# A minibinder for a plant cytidylyltransferase

Target, chloroplastic 2-C-methyl-D-erythritol 4-phosphate cytidylyltransferase from Mesangiospermae: MVGKQQPTTNTKSPFEALSTTENKPATPTVITNGMIREEDDVGRRSVAKRAGSESVKEKSVSVILLAGGKGKRMGASMPKQYLPLLGQPIALYSFYTFSHMIEVKEIVVVCDPSYKDIFQEIQTKWLVLLSDTKEKIHVDLKFAFPGKERQDSVYSGLQAVDLNSELVCIHDSARPLVTPGDVKKVLKDGWLNGAAVLGVPAKATIKEANSESFVVRTLDRKTLWEMQTPQVIKPELLKEGFELVNREGLEVTDDVSIVEHLKHPVYITEGSYTNIKVTTPDDLLLAERILSTS

Starting binder, 86 residues: SSSKKVLFRIADALEDISKKVKDKDLKKRLNDSIKKLRDAVRNDSSKLKDVIRELIEVVKELMKEQPNEYLYLQLIIRLLEEIIKQ

The predicted pose of the binder on its target:
């Protein structure tokens, strides 16, 4: 018999964002690389409080939203996370989700400055509408420059994170469909374990291959997971991981791999197969269908 | 009260979006629903919740016709739903 504690469903409504810091330039103290974040239930016998209060505190999470890409001034084609999904840039969907979660204190958008206006303008529209509501949400909006590699962009965002934040929530803005329910789950697991990542069980059969393109073995799919974002890490752990990685020139893949170098365990929170990364036109069509059925 | 203020702000926001609506039937239904909302709020009407439920359905149609307002209209629907729960 498997009596495991399960998180509640993902049907909870998101919350509202209210920022008091719009129009604030990227602060000088945060300039990095150049420019300026469940029980229910249940229950059964036990009840209660098994393990005490395990919830993530209000306004304790800093989100690093990875929205990098070449800026408009460089004449490049529009980066994929700014392509429209149902008429609005893909990056705004997860920005909306985080902006309306009570756990989130701030969002550090890592992007070329030429894209700052789309985040600032929509936040202003939301704040006007939310004025005087009980769902007044204060989510501070900050910006940081993208780096050369993913880990450099995360590092840039980390320099802007509030010193008092209890969790850093790192999210790829090309994943517009993450739900507030799944975010709450991975935040809780990151708080409890120090580091957590959303993932789903691998569906495909996966083969190990040699350099000559022959199968070496079929991997046991029962133990394989596809990684997603958010990836949630306590700030001191993330800083410690970066110190090690930078000092020793270690290879980094996803965000939690930084703390794997410290030999710190990383928990996998089961997410949803609908939390797709949008990289192709077919992905856009799938994302539209998912939104229409939710 | 603060619910009244939110409902008038929603009416104003939807009126601004209505100016962009090209479907004449939807535009008329939206404008009619906005007027009903304002009247119900001003008169403290006992039918306010029914008016809001009707408005939500029109806004769902509006989301299809005005995709560039999707997230903003989604926020409006959420606020309307919270007010009905009161």
């Amino acid at each position: 018999m498997v009596g495991k504690q399960q998180p509640t469903t993902n049907t909870k409504s998101p919350f509202e964002a209210l920022s008091t810091t719009e129009n604030k330039p990227a602060t000088p103290t945060v300039i990095t690389n150049g420019m300026i974040r469940e029980e229910d239930d249940v229950g059964r016998r036990s009840v209660a409080k098994r393990a005490g209060s395990e919830s993530v505190k209000e306004k304790s999470v800093s989100v690093i939203l990875l929205a990098g890409g070449k800026g408009k001034r460089m004449g490049a084609s529009m980066p994929k996370q700014y392509l429209p999904l149902l008429g609005q840039p893909i990056a705004l969907y997860s920005f909306y989700t985080f902006s309306h979660m009570i756990e989130v204190k701030e969002i550090v958008v890592v992007c070329d400055p030429s894209y700052k206006d789309i985040f600032q303008e929509i936040q202003t529209k939301w704040l006007v509408l939310l004025s005087d509501t009980k769902e007044k949400i204060h989510v501070d909006l900050k910006f940081a420059f993208p780096g050369k590699e993913r880990q450099d962009s995360v590092y840039s965002g980390l320099q802007a994170v509030d010193l008092n934040s209890e969790l850093v929530c790192i999210h790829d803005s090309a994943r517009p469909l993450v739900t507030p329910g799944d975010v709450k789950k991975v935040l809780k697991d990151g708080w409890l374990n120090g580091a957590a990542v959303l993932g789903v069980p691998a569906k495909a059969t996966i083969k190990e291959a040699n350099s000559e393109s022959f199968v070496v073995r079929t991997l046991d799919r029962k133990t394989l997971w596809e990684m997603q974002t958010p990836q949630v890490i306590k700030p001191e752990l993330l800083k410690e991981g970066f110190e090690l990685v930078n000092r020793e020139g270690l290879e980094v893949t996803d965000d939690v791999s930084i703390v794997e170098h410290l030999k710190h365990p990383v928990y996998i929170t089961e997410g949803s197969y609908t939390n797709i990364k949008v990289t192709t036109p077919d992905d856009l069509l799938l994302a539209e269908r998912i939104l229409s059925t939710s | 009260s603060s619910s009244k203020k939110v409902l008038f702000r929603i009416a104003d926001a939807l009126e601004d979006i209505s100016k962009k609506v090209k479907d004449k039937d939807l535009k008329k239904r939206l404008n009619d629903s906005i007027k009903k909302l304002r009247d119900a709020v001003r008169n403290d009407s006992s039918k306010l919740k029914d008016v809001i439920r009707e408005l939500i359905e029109v806004v769902k149609e509006l989301m299809k016709e005005q995709p560039n307002e999707y997230l903003y209209l989604q926020l409006i629907i959420r606020l309307l739903e919270e007010i009905i729960k009161q």

The site comprised helical target residues L92, Y93, Y96, H100, I122, K125, W126 and V128–L130, with loop residues L86–Q88, S131–E135 and I137. The binder met it with helices 1 and 4.

All structures and binding outcomes here were predicted computationally, and none was measured. Each variant was made by mutating the best binder so far, the incumbent, and was compared with it.

## 1. E69P and L79N

E69P with L79N left a binder predicted to be weaker. On helix 4, E69 had formed a salt bridge with target K125, and L79 had packed against target L129 and L130. Proline could not keep the bridge, and polar asparagine only grazed the target. Either loss could have been responsible.

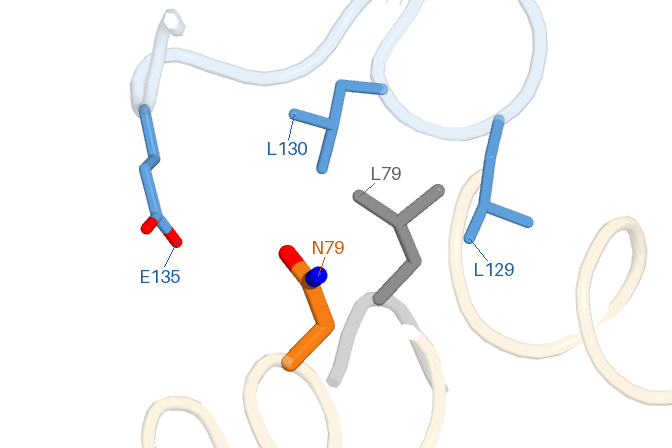
L79N beside target L129, L130 and E135, with the old side chain gray, the new one orange and target residues blue. These views use one predicted model apiece and draw its polar contacts as dashes; some don't hold up in repeat predictions, and the text doesn't count them.

## 2. Y70D

With Y70D, the target was expected to be held more weakly. The tyrosine had rested against target L86 and Y93 and made a backbone hydrogen bond to target Q88. Aspartate hardly reached any of them, suggesting that a short, acidic side chain suited this spot poorly.

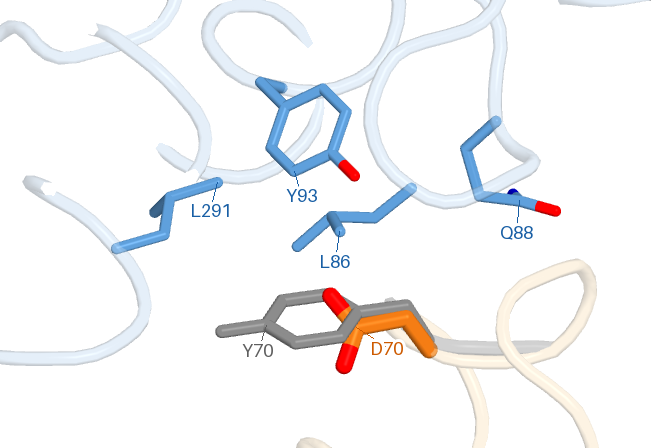
Y70D with target L86, Q88 and Y93.

## 3. S2R

Versus the incumbent, S2R was modelled as an about equally good binder. Serine near the start of helix 1 had only brushed target D132, whereas arginine lay against target K134. That peripheral contact apparently added little, and the mutation was not kept.

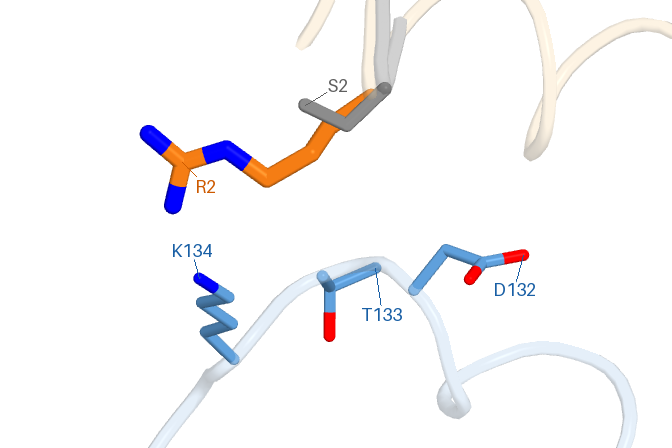
S2R with target D132, T133 and K134.

## 4. N68D and L75F

Mutated by N68D and L75F, the binder was predicted to bind more strongly. Position 68 stayed at the fringe, near target G87 and Q88. Phenylalanine kept the leucine's contacts with target Y96, W126, L129 and L130 and also reached H100. A larger ring plausibly filled this aromatic and aliphatic patch better, although neither mutation was tested alone. Both were carried forward.

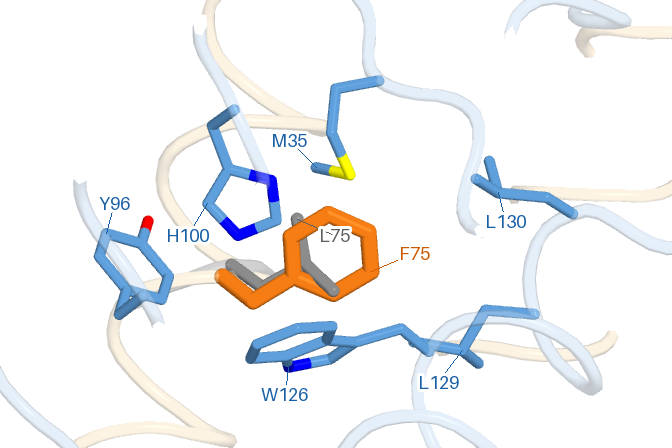
L75F among target Y96, H100, W126, L129 and L130.

## 5. Y70R

With Y70R, the incumbent was outperformed in predicted binding. Tyrosine had packed on target L86 and Y93, while arginine lay along L86 and Q88. Its long, flexible chain may have followed this loop better than a rigid ring. Binder R9 also gained a hydrogen bond to the backbone of target L129. Y70R joined the incumbent.

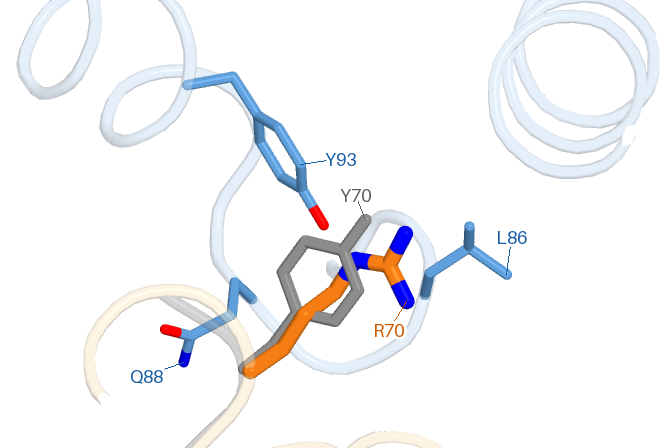
Y70R with target L86, Q88 and Y93, the old binder laid onto the new pose.

## 6. R9Y

R9Y left a far weaker binder in the prediction. From helix 1, arginine had hydrogen-bonded to the backbone of target L129 and S131 and formed a salt bridge with target D132. Tyrosine retained only packing on L129. Arginine's several hydrogen-bond donors probably suited the backbone carbonyls where this target helix ended.

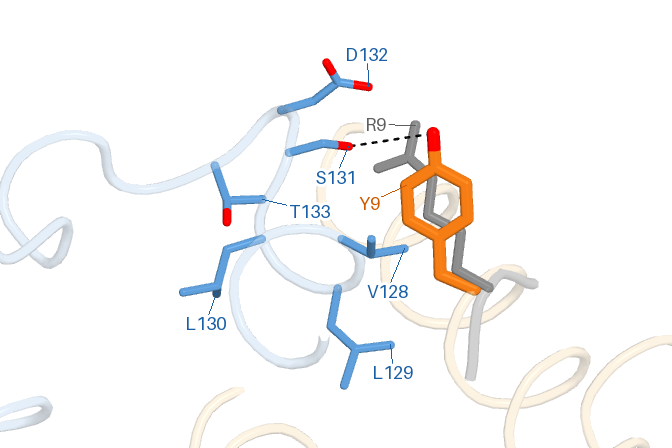
R9Y beside the target stretch from V128 to T133.

## 7. E82M

Under E82M, the target was expected to be held about equally tightly. Neither glutamate nor methionine made a lasting target contact from this late position on helix 4, so removing the charge seemed to achieve little. The incumbent stayed.

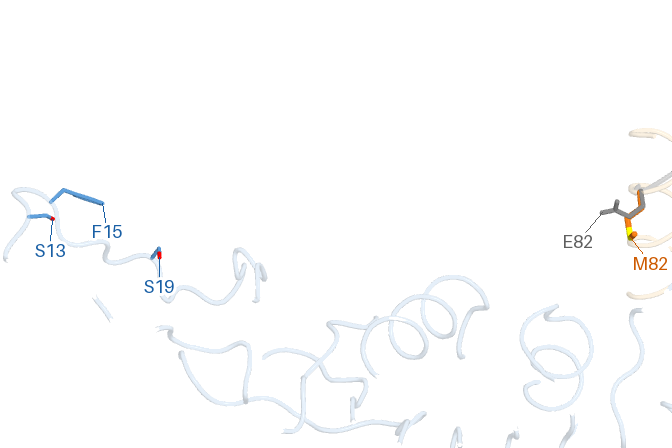
E82M with target S13, F15 and S19.

## 8. S3W

Compared with the incumbent, S3W was predicted to bind about as well. Serine had made no consistent contact. Tryptophan reached target E135, and binder F75 picked up target I137, but these additions brought no clear benefit and S3W was set aside.

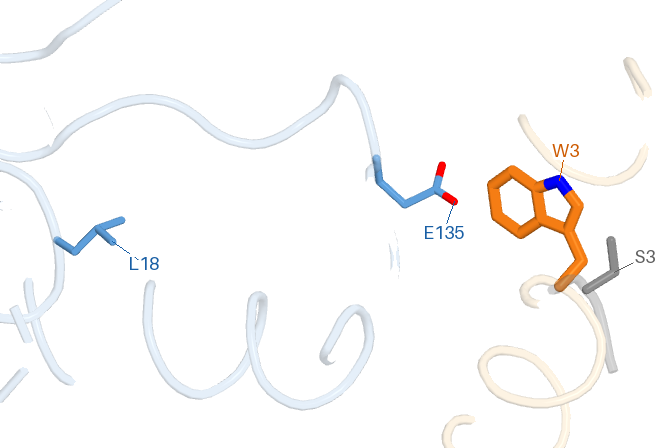
S3W with target L18 and E135.

## 9. E82D and I83V

Mutated by E82D and I83V, the binder was expected to bind about as strongly as before. Both mutations shortened a helix 4 side chain while preserving its character, and neither position engaged the target steadily before or after. Neither was kept.

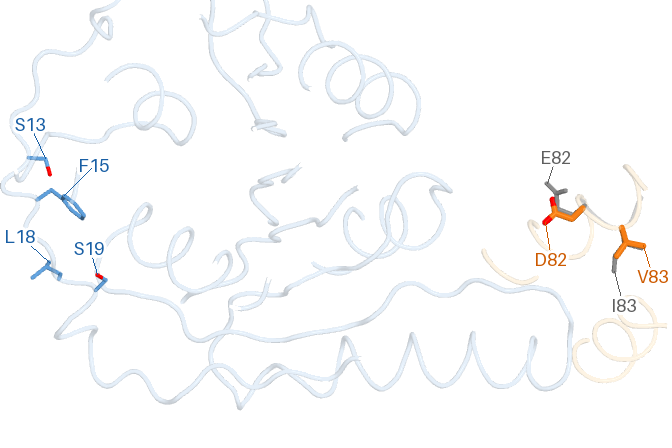
E82D and I83V with target S13, F15, L18 and S19.

## 10. E82K

E82K outperformed the incumbent as a modelled binder. Where glutamate had lacked a partner, lysine packed against target E135 and formed a salt bridge with it. Since methionine and aspartate had made no difference, the positive charge was the likely advantage. Binder K5 also gained a hydrogen bond to the backbone of target D132 and contact with T133, while binder R9 lost its salt bridge to D132. E82K was carried forward.

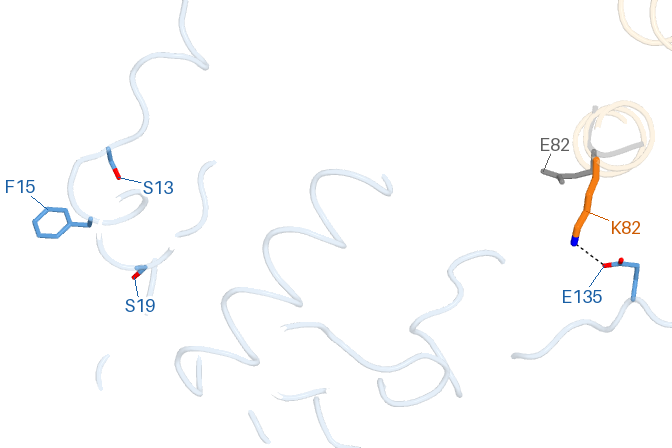
E82K with target E135, S13, F15 and S19.

## 11. R70Q

R70Q produced a binder predicted to be much weaker. Arginine had packed along target L86 and Q88, with a backbone hydrogen bond to Q88. Glutamine traded these for hydrogen bonds to target Y93 and the L86 backbone. The new bonds apparently could not replace arginine's longer packing surface, or perhaps its charge.

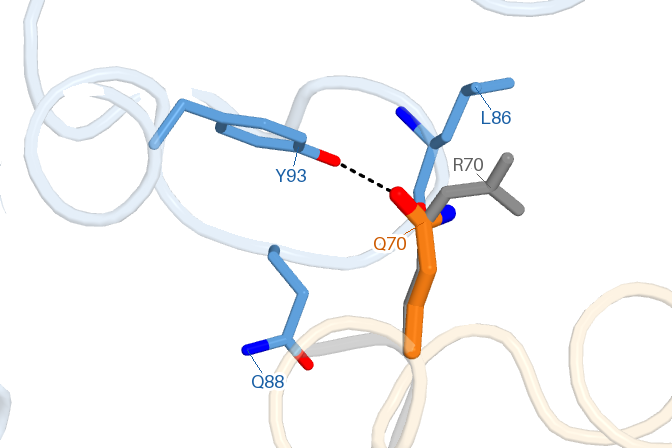
R70Q with target L86, Q88 and Y93.

## 12. R70Y and F75L

With R70Y and F75L, the target was expected to be held far more weakly. Both restored starting residues. Tyrosine packed on target Y93 in place of Q88, and leucine touched target Y96 but lost I137. Binder S2 and K5 also let go of the target loop at D132 and T133. The result agreed with variants 4 and 5, without showing each reversion's share.

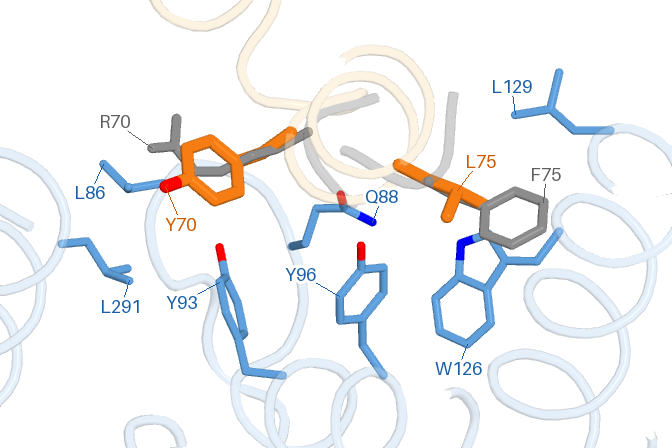
R70Y and F75L with target L86, Q88, Y93, Y96, W126 and L129.

## 13. E69R and F75L

Versus the incumbent, the E69R and F75L variant was by far the weaker predicted binder. Arginine removed the salt bridge to target K125 and put a like charge in the glutamate's place. Leucine again fell short of target I137, and binder S2 and K5 again lost their loop contacts. Either mutation could have contributed.

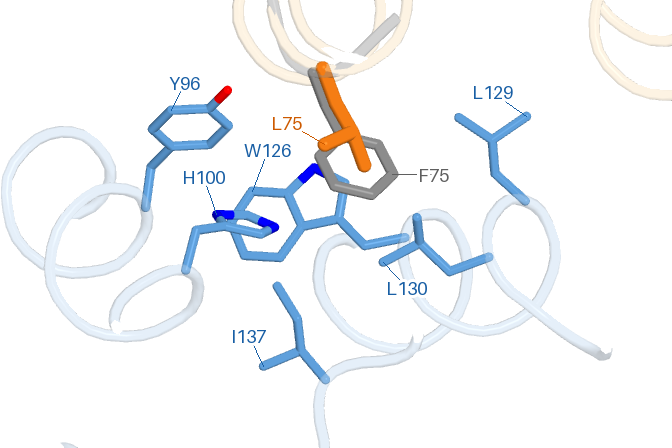
F75L among target Y96, H100, W126, L129, L130 and I137.

## 14. Q74W

Mutated by Q74W, the binder was predicted to bind much less strongly. Glutamine on helix 4 had packed on target Y96, and tryptophan kept that contact while adding target F15. However, binder L71 lost its packing on Y96 and its backbone hydrogen bond to target Q88. The bulky indole may have unseated this neighbour.

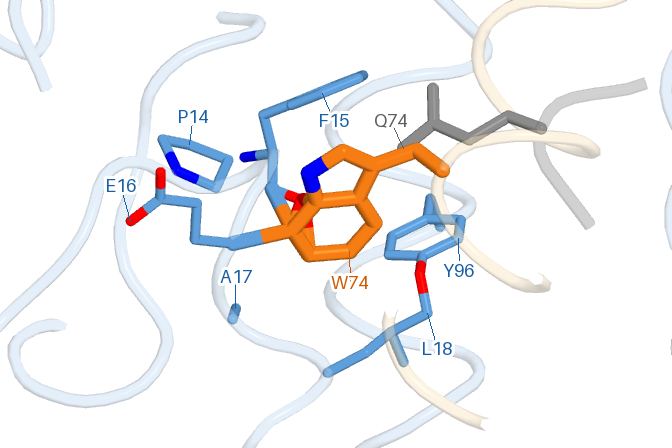
Q74W with target Y96 and the stretch from P14 to L18.

## 15. R70Y and R78S

Against R70Y with R78S, the incumbent remained much the better binder in the models. Tyrosine gave up arginine's packing and backbone hydrogen bond at target Q88, contacting L86 and Y93. On the same helix, R78 had rested on target H100, whereas the short serine merely skimmed Y96. Because tyrosine had already fared worse than arginine at position 70, the cost of R78S remained uncertain.

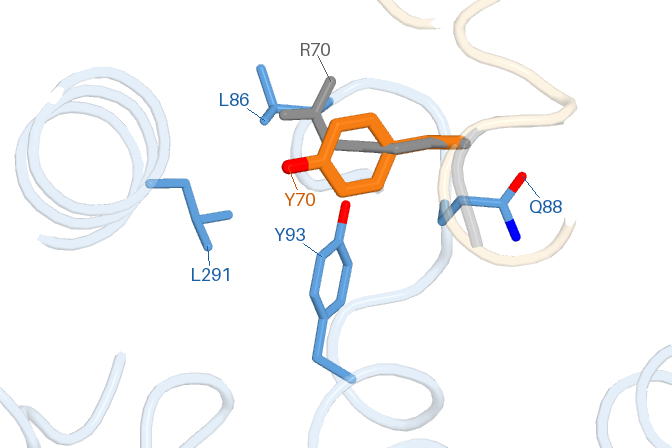
R70Y with target L86, Q88 and Y93.

## 16. R9Y

R9Y, now made alongside K82, left a binder predicted to be far weaker. Tyrosine packed on target L129 and D132 and hydrogen-bonded to D132, but lost arginine's bonds to the backbone of L129 and S131. This incumbent had no salt bridge from R9 to lose, which pointed to those backbone bonds as the common factor with variant 6.

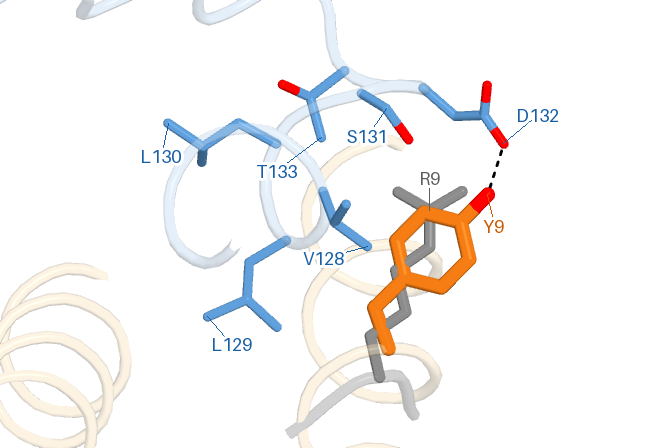
R9Y with target L129, S131, D132 and their neighbours.

## The final design

The best design was variant 10, carrying N68D, Y70R, L75F and E82K. It was predicted to bind far better than the starting design, with a confidently modelled interface.

Final binder: SSSKKVLFRIADALEDISKKVKDKDLKKRLNDSIKKLRDAVRNDSSKLKDVIRELIEVVKELMKEQPDERLYLQFIIRLLEKIIKQ

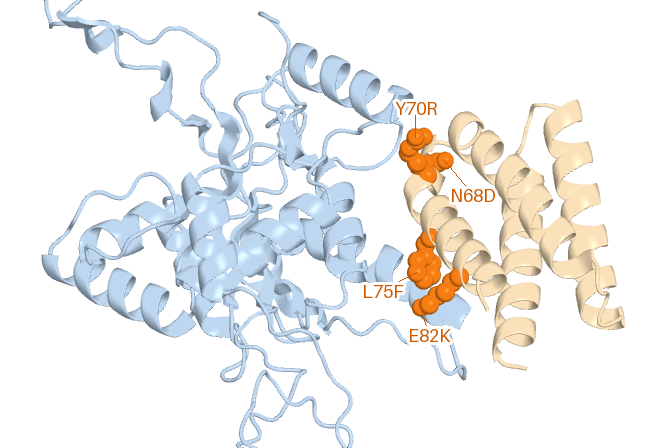
The final complex, with the target pale blue, the binder pale orange and side chains that differ from the start as orange spheres.

## What the target wanted

The predictions favored a hydrophobic face on binder helix 4. L71 sat against target L92, Y93 and Y96, Y72 and L79 covered target L129, and F75 met target H100, W126, L129, L130 and I137. Phenylalanine looked preferable to leucine at 75, though that change was never isolated.

Around this core, the clearest preferences were for long, basic side chains: R70 along target L86 and Q88, K82 opposite target E135, and R9 bonding to the backbone of target L129 and S131. Keeping E69 opposite target K125 and R78 on target H100 also seemed prudent, although both were changed only in double mutants, as was L79.

The models disfavored tyrosine at binder position 9, tryptophan in place of Q74, and aspartate, glutamine or tyrosine in place of R70. Larger side chains at positions 2 and 3 added contacts without improving predicted binding.